Scientist: The target is a metallopeptidase family protein from Opitutaceae: MTLNDLRKIAAAEISATIAELSPPLRPHAERIPVLCHDHPSPEILGAEFEPDILGLFVGPAHGDSIGDEVGPPTQILLFLSNLWDYAEHDRETFLDEVHITYLHELGHYFGWDEDDLAERDLD

The starting binder is a nanobody: QVQLVETGGGLVQAGGSLRLSCAASGNTSSIYQMGWYRQAPGKQRELVAAIIIGRGTKYADSVQGRFTISRDNAKNAVYLQMNSLTPEDTAVYFCNARAWISPQASRPEKYWGQGTQVTVSS

Predicted starting complex, target first:
């Protein structure tokens, strides 16, 4: 599998994952760019993250307009070579991990905790 | 942490059946996948079957139609029913779980059981 192959199948999986979201959530997810990188850059990692992270949520969360007017725009990053290695180079496992990692990062946008479940209708 | 305990391995004749069980304990609330891998002598560990929350089950081609994975939703336990066994199914079978250690984690953890031997004689 080349990196371009991984990008194509990951993009398709992300699109399918978004399409499966409930109607209250789907429009929010559709507006958040998903950027697929090979590996996290040193700028992304800084001193805070390990080089083998699978994904990252950056920018303002849902409802975080006050005090968060600077910095990067809301986006989800996926690190395809790390995901591929995590999946032990198995295509089906890679797609499952793309799905799971994307939803995990999207959860940060929605303030992923039990208190938000009733408002976001996440199934 | 998560601890996994497998049971149900053993010796069986070709054509026979076994049922493997795996119970998870510890910090189990964030487990999103449980499943079974196997490793035969001299071979790489391979996926046999898995249940992924929100996506369903998957099976290796070599076991499709013969093996069935199921989950006890209340107990964080997973079972592998193995039918029509052949000597090629002989391996150590490992329970596996994948879980987020916290909501803020950027990489899920993989947990492994100690393995249970399945031996299929001709």
């Amino acid at each position: 599998m080349t990196l371009n192959d991984l990008r194509k199948i990951a993009a398709a999986e992300i699109s399918a994952t978004i399409a499966e979201l409930s109607p209250p959530l789907r429009p929010h997810a559709e507006r958040i760019p998903v950027l697929c990188h090979d590996h996290p850059s040193p700028e992304i990692l800084g001193a805070e993250f390990e080089p083998d992270i699978l994904g990252l949520f950056v920018g303002p969360a849902h409802g975080d307009s006050i005090g968060d007017e600077v910095g990067p725009p809301t986006q989800i990053l996926l690190f395809l070579s790390n995901l591929w290695d995590y999946a032990e180079h198995d295509r089906e496992t890679f797609l499952d991990e793309v799905h799971i990692t994307y939803l995990h990062e999207l959860g940060h946008y929605f303030g992923w905790d039990e208190d938000d479940l009733a408002e976001r209708d996440l199934d | 942490q998560v601890q996994l305990v497998e049971t149900g391995g053993g010796l069986v004749q070709a054509g026979g059946s076994l049922r493997l069980s795996c119970a998870a304990s510890g910090n189990t609330s964030s487990i999103y996948q449980m499943g079974w891998y196997r490793q035969a002598p001299g071979k790489q560990r391979e996926l046999v079957a898995a249940i992924i929350i929100g996506r369903g089950t998957k099976y290796a081609d070599s076991v499709q139609g013969r093996f069935t994975i199921s989950r006890d939703n209340a107990k964080n336990a997973v079972y592998l029913q193995m039918n029509s066994l052949t000597p090629e199914d002989t391996a150590v079978y490992f329970c596996n779980a994948r879980a987020w250690i916290s909501p803020q984690a950027s990489r899920p953890e993989k947990y492994w059981g100690q393995g249970t031997q399945v031996t299929v004689s001709s």

How does it sit?

Colleague: The structures and outcomes here are all computed predictions, untested by experiment. Numbering is sequential along each chain, without an antibody scheme. The binder's CDR1 and CDR2 loops meet the target helix carrying D96, E97 and I100, while CDR3 reaches across to target D52, L54, Y86 and H104. The site is acidic, and binder R55, K58, R98, R107 and K110 all form salt bridges with it.

Scientist: Does the I52→D variant retain less affinity than the starting design, our template?

Colleague: Yes, far less is predicted. Binder I52 in CDR2 rests against target D96 and I100, and the variant has no reliable placement. Aspartate probably puts like charges together while removing a hydrophobic contact.

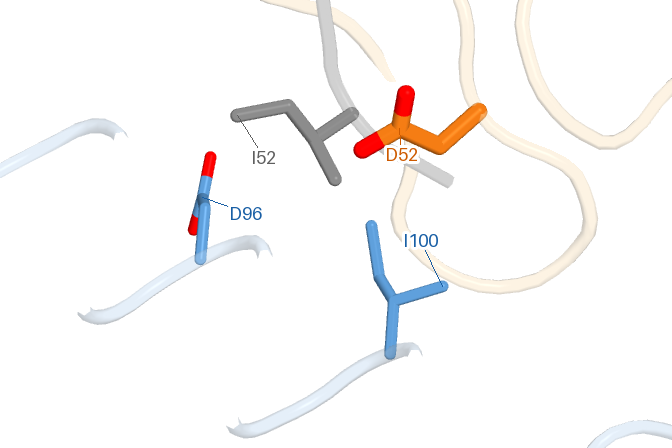
I52→D near target D96 and I100, with the old side chain gray, the new one orange and target residues blue. Only one of the repeated predictions is pictured each time, with dashes for its possible hydrogen bonds; the description keeps to bonds found in a majority of the models.

Scientist: Would the binder bind better or worse after K58→G?

Colleague: Much worse, by prediction. Binder K58 in CDR2 touches target E92, hydrogen-bonds to T93 and forms a salt bridge with D96. Glycine has no side chain to do any of that, which may be why no convincing pose emerges.

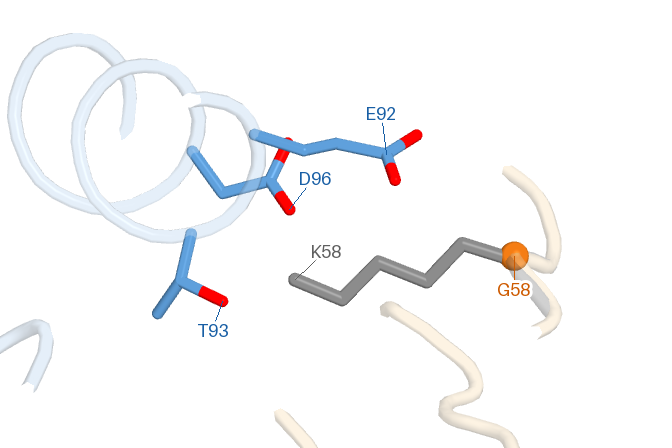
K58→G laid onto the template's pose, with target E92, T93 and D96.

Scientist: Is S102→A with S106→I an upgrade?

Colleague: No, a large predicted downgrade. In CDR3, S102 only grazes target H104, while S106 lies against target I53 and pairs backbones with L54. The variant's placement is uncertain. Branched isoleucine might crowd that pairing, but neither swap is isolated.

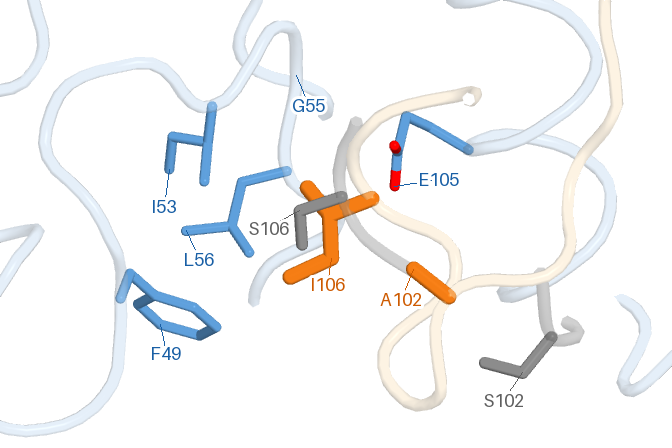
S102→A and S106→I, with target F49, I53, G55, L56 and E105.

Scientist: Say we engineer in P103→L and A105→L. Gain, loss, or no real change?

Colleague: A predicted loss. The backbone of binder P103 hydrogen-bonds to target H104 and H108, and that of A105 to H104. Two leucines may reshape this stretch of CDR3, though there is no dependable pose to show it.

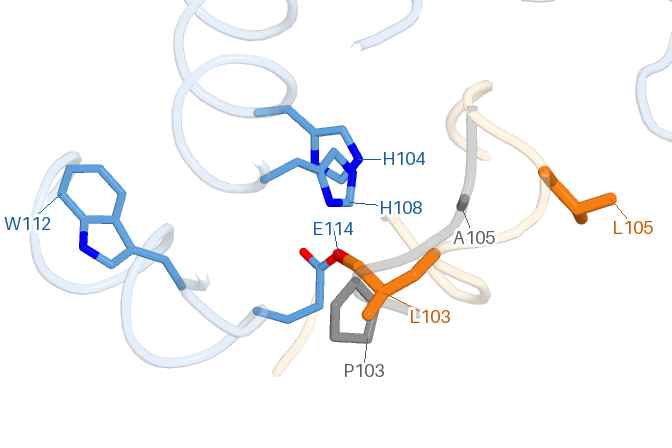
P103→L and A105→L, with target H104, H108, W112 and E114.

Scientist: Describe the predicted consequence of R107→G.

Colleague: Decline, and a steep one. Binder R107 in CDR3 forms a salt bridge with target D52, hydrogen-bonds to its backbone and lies along L54 and Y86. Glycine offers neither charge nor reach, and the variant finds no clear seat.

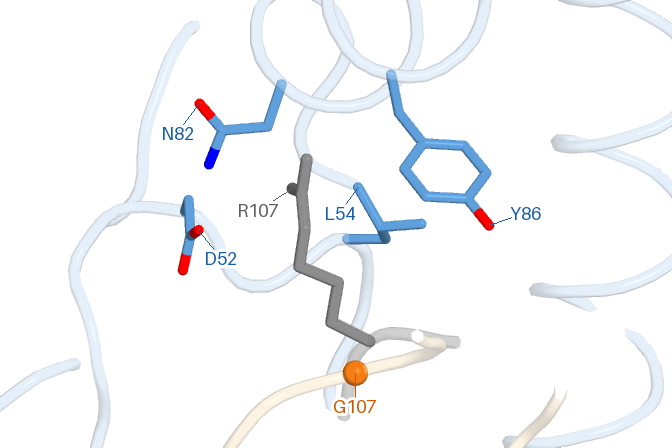
R107→G, with target D52, L54, N82 and Y86.

Scientist: Does Y32→L retain less affinity than the template?

Colleague: Yes, it is expected to retain less. Binder Y32 in CDR1 sits against target E97 and I100 and hydrogen-bonds to E97. Leucine's side chain cannot make that bond, a plausible cause, although its pose is unresolved.

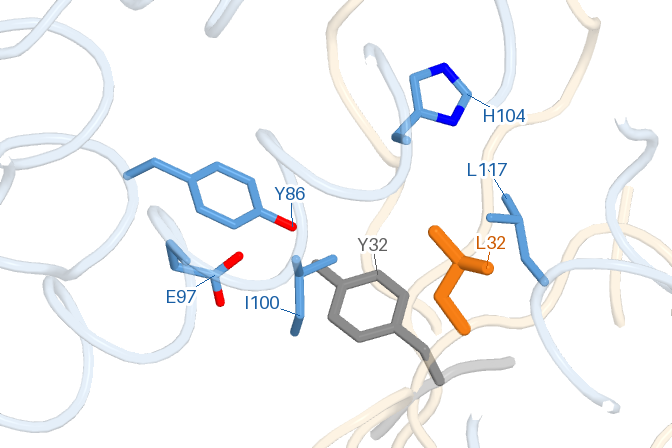
Y32→L, with target Y86, E97, I100, H104 and L117.

Scientist: Would binding be better or worse after R107→S?

Colleague: Far worse in the model, with no trustworthy pose. Serine can hydrogen-bond, but it is short and neutral, so it is unlikely to replace arginine's hold on target D52.

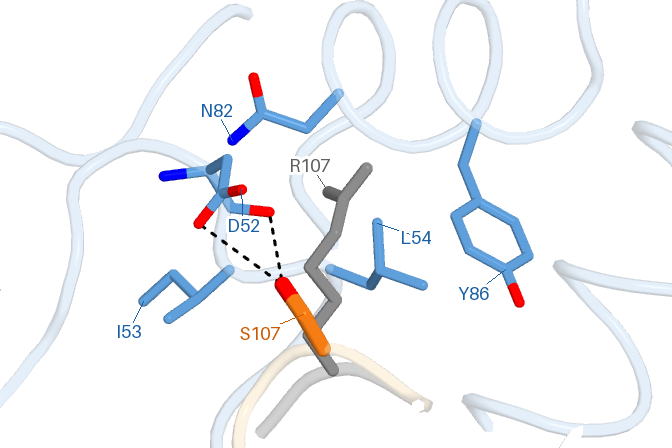
R107→S, with target D52, I53, L54 and Y86.

Scientist: Is R107→V with K110→I an upgrade?

Colleague: No, a computed downgrade. Binder K110 contacts target Y86, bonds to its backbone and pairs with E88. These swaps remove the charges facing both target D52 and E88, and leave the placement uncertain. The contacts don't explain why the drop is milder than with glycine or serine at 107.

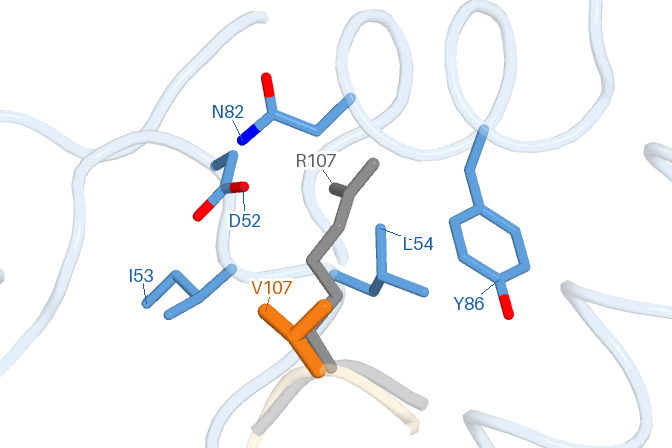
R107→V, with target D52, I53, L54 and Y86.

Scientist: Say we put in R107→H. Gain, loss, or no real change?

Colleague: A large predicted loss, again without a settled pose. Histidine is shorter than arginine and mostly uncharged at neutral pH, so it probably cannot sustain the salt bridge to target D52.

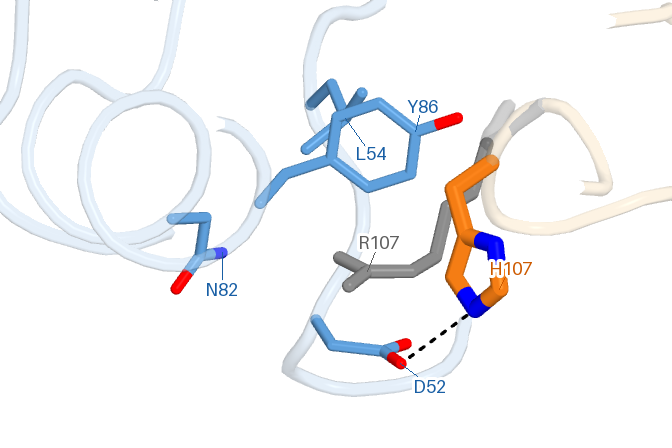
R107→H, with target D52, L54, N82 and Y86.

Scientist: What is predicted for G54→T?

Colleague: Improvement. Binder G54 in CDR2 has no consistent contact, whereas threonine hydrogen-bonds to target H99 and nestles against H99, L103 and L122. Its hydroxyl and methyl groups seem to suit this partly polar, partly hydrophobic patch. Binder R55 gives up its own hydrogen bond to H99, and binder W100 gains contact with target E114. This variant becomes the template.

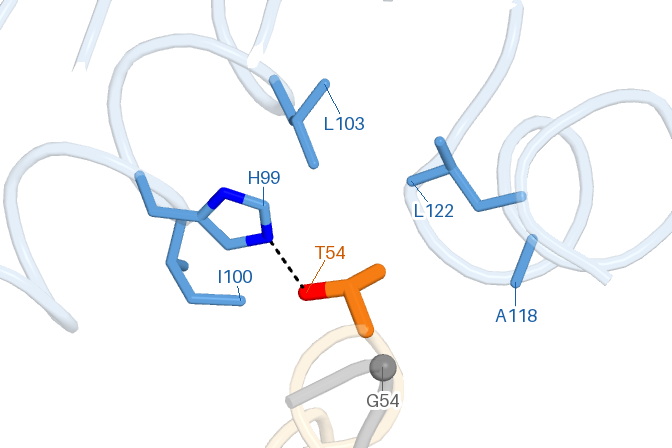
G54→T, with target H99, I100, L103 and L122.

Scientist: Does Y32→L retain less affinity than this new template?

Colleague: Yes, far less, by prediction. Binder Y32 still bonds to target E97 and touches I100, and with leucine the complex cannot be placed reliably. The new threonine apparently does not compensate.

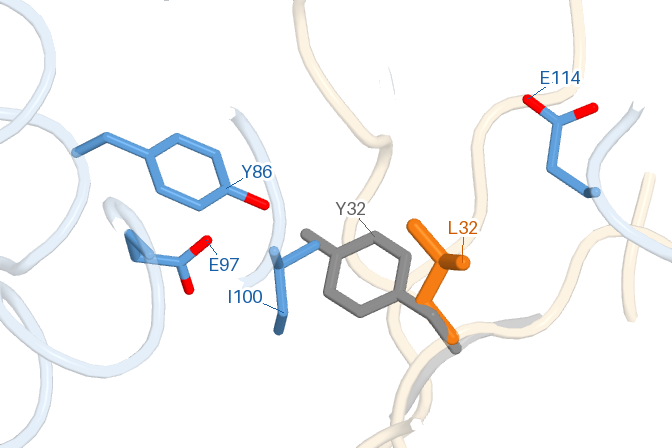
Y32→L, with target Y86, E97, I100 and E114.

Scientist: Would the binder do better or worse after P108→G?

Colleague: Better, the model says. Binder P108 leans on target L54 and Y86, which glycine only brushes. Elsewhere, binder Y32 gains a hydrogen bond to target Y86, and binder A105 trades its backbone bond to target H104 for contact with F49 and I53. Binder S106 loses contact with target I53, and binder R107 its bond to the D52 backbone. Glycine's flexibility may let CDR3 settle more favorably. The swap joins the template.

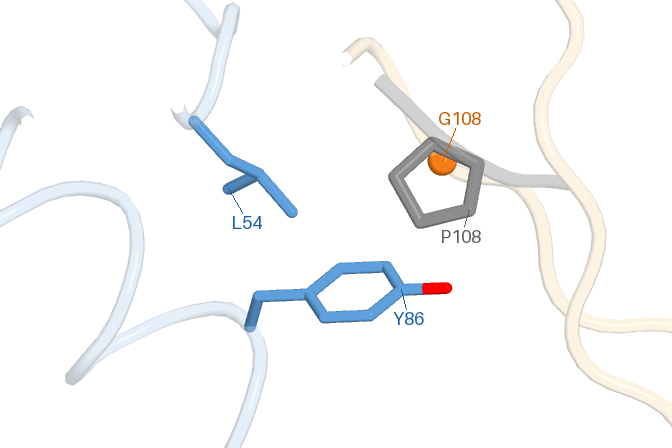
P108→G, with target L54 and Y86.

Scientist: Is S106→F with R107→Y an upgrade?

Colleague: No, a predicted downgrade. Binder F106 keeps the backbone bonds to target L54 and G55 and touches H104, but loses serine's hydrogen bonds to H104 and E105. Binder Y107 stays against target E50 and D52 and adds I53, but lacks the salt bridge. Contacts of binder R98 and W100 also shift. Aromatic bulk seems a poor exchange for polar bonds here, though either swap could be responsible.

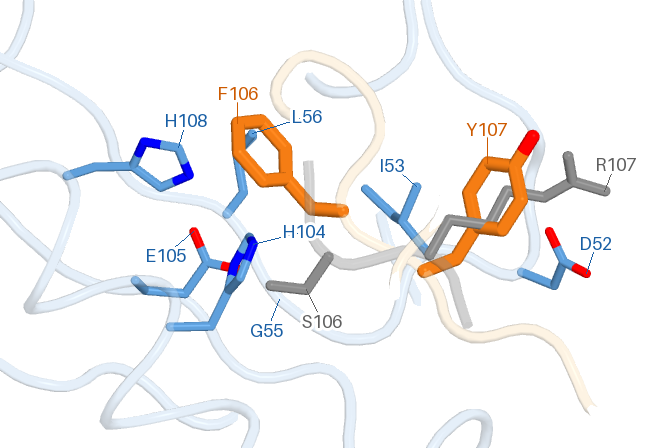
S106→F and R107→Y, with target D52, I53, G55, H104 and E105.

Scientist: Say we engineer in R98→K and W100→F. Gain, loss, or no real change?

Colleague: A predicted gain. In CDR3, K98 keeps the salt bridge to target E97 but leaves Y86, and F100 stays on target I100 and H104 but leaves T101. Binder I53 now reaches target I100. Smaller side chains of similar chemistry may allow a closer fit, but neither can take the credit alone. Both enter the template.

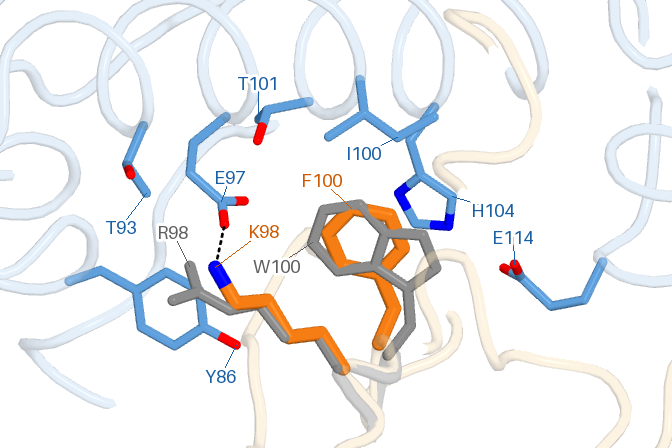
R98→K and W100→F, with target Y86, E97, I100, T101 and H104.

Scientist: Give me a verdict on the predicted effect of Y32→L on this template.

Colleague: Decline, a large one. Leucine still touches target I100 but loses tyrosine's hydrogen bonds to Y86 and E97. Binder Q33 picks up a bond to E97, and binder I52 and K98 add contacts, while T54 and R55 lose some. Hydrophobic contact alone appears insufficient at position 32.

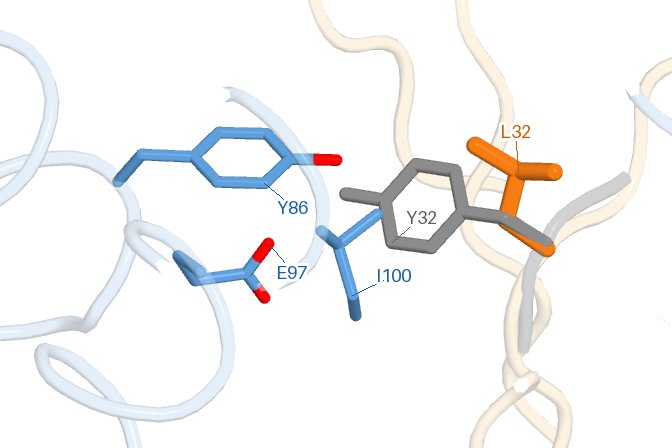
Y32→L, with target Y86, E97 and I100.

Scientist: Does R107→K retain less affinity than the template?

Colleague: No, about the same is predicted, so the template keeps arginine. Lysine loses contact with target I53, but preserves the salt bridge to D52 and adds one to E50. Alongside the other swaps here, that suggests a long, positively charged side chain is what matters.

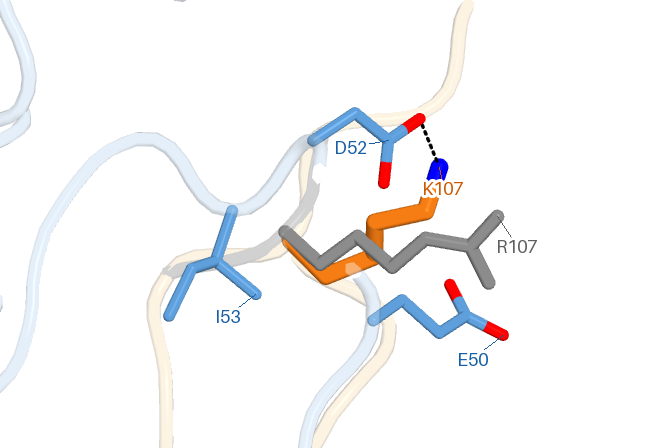
R107→K, with target E50, D52 and I53.

Scientist: Which design comes out best overall?

Colleague: The one carrying G54→T, R98→K, W100→F and P108→G, predicted to bind far better than the start, with a confidently modelled interface: QVQLVETGGGLVQAGGSLRLSCAASGNTSSIYQMGWYRQAPGKQRELVAAIIITRGTKYADSVQGRFTISRDNAKNAVYLQMNSLTPEDTAVYFCNAKAFISPQASRGEKYWGQGTQVTVSS

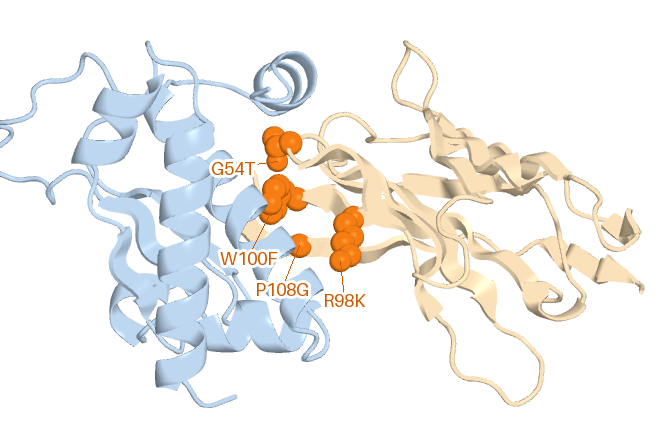
The final complex, with the target pale blue, the binder pale orange and side chains that differ from the start as orange spheres.

Scientist: So what does this target want from a binder?

Colleague: The predictions favor long positive side chains facing its acids: binder K58 at target D96, K98 at E97, and arginine or lysine at 107 against D52. Binder R55 also bridges to target E13 and D96, though no swap probes it. They favor tyrosine at binder position 32, bonding to target Y86 and E97, and threonine at 54, against target H99 and L103. In CDR3, they favor flexible glycine at 108 and, on the evidence of paired swaps only, phenylalanine at 100 alongside K98 and a small polar serine at 106.

On the binder, they argue against an acid at 52, leucine at 32, stripping the charge from 58 or 107, and the bulkier combinations tried from 103 to 106, where the loop's backbone meets the target.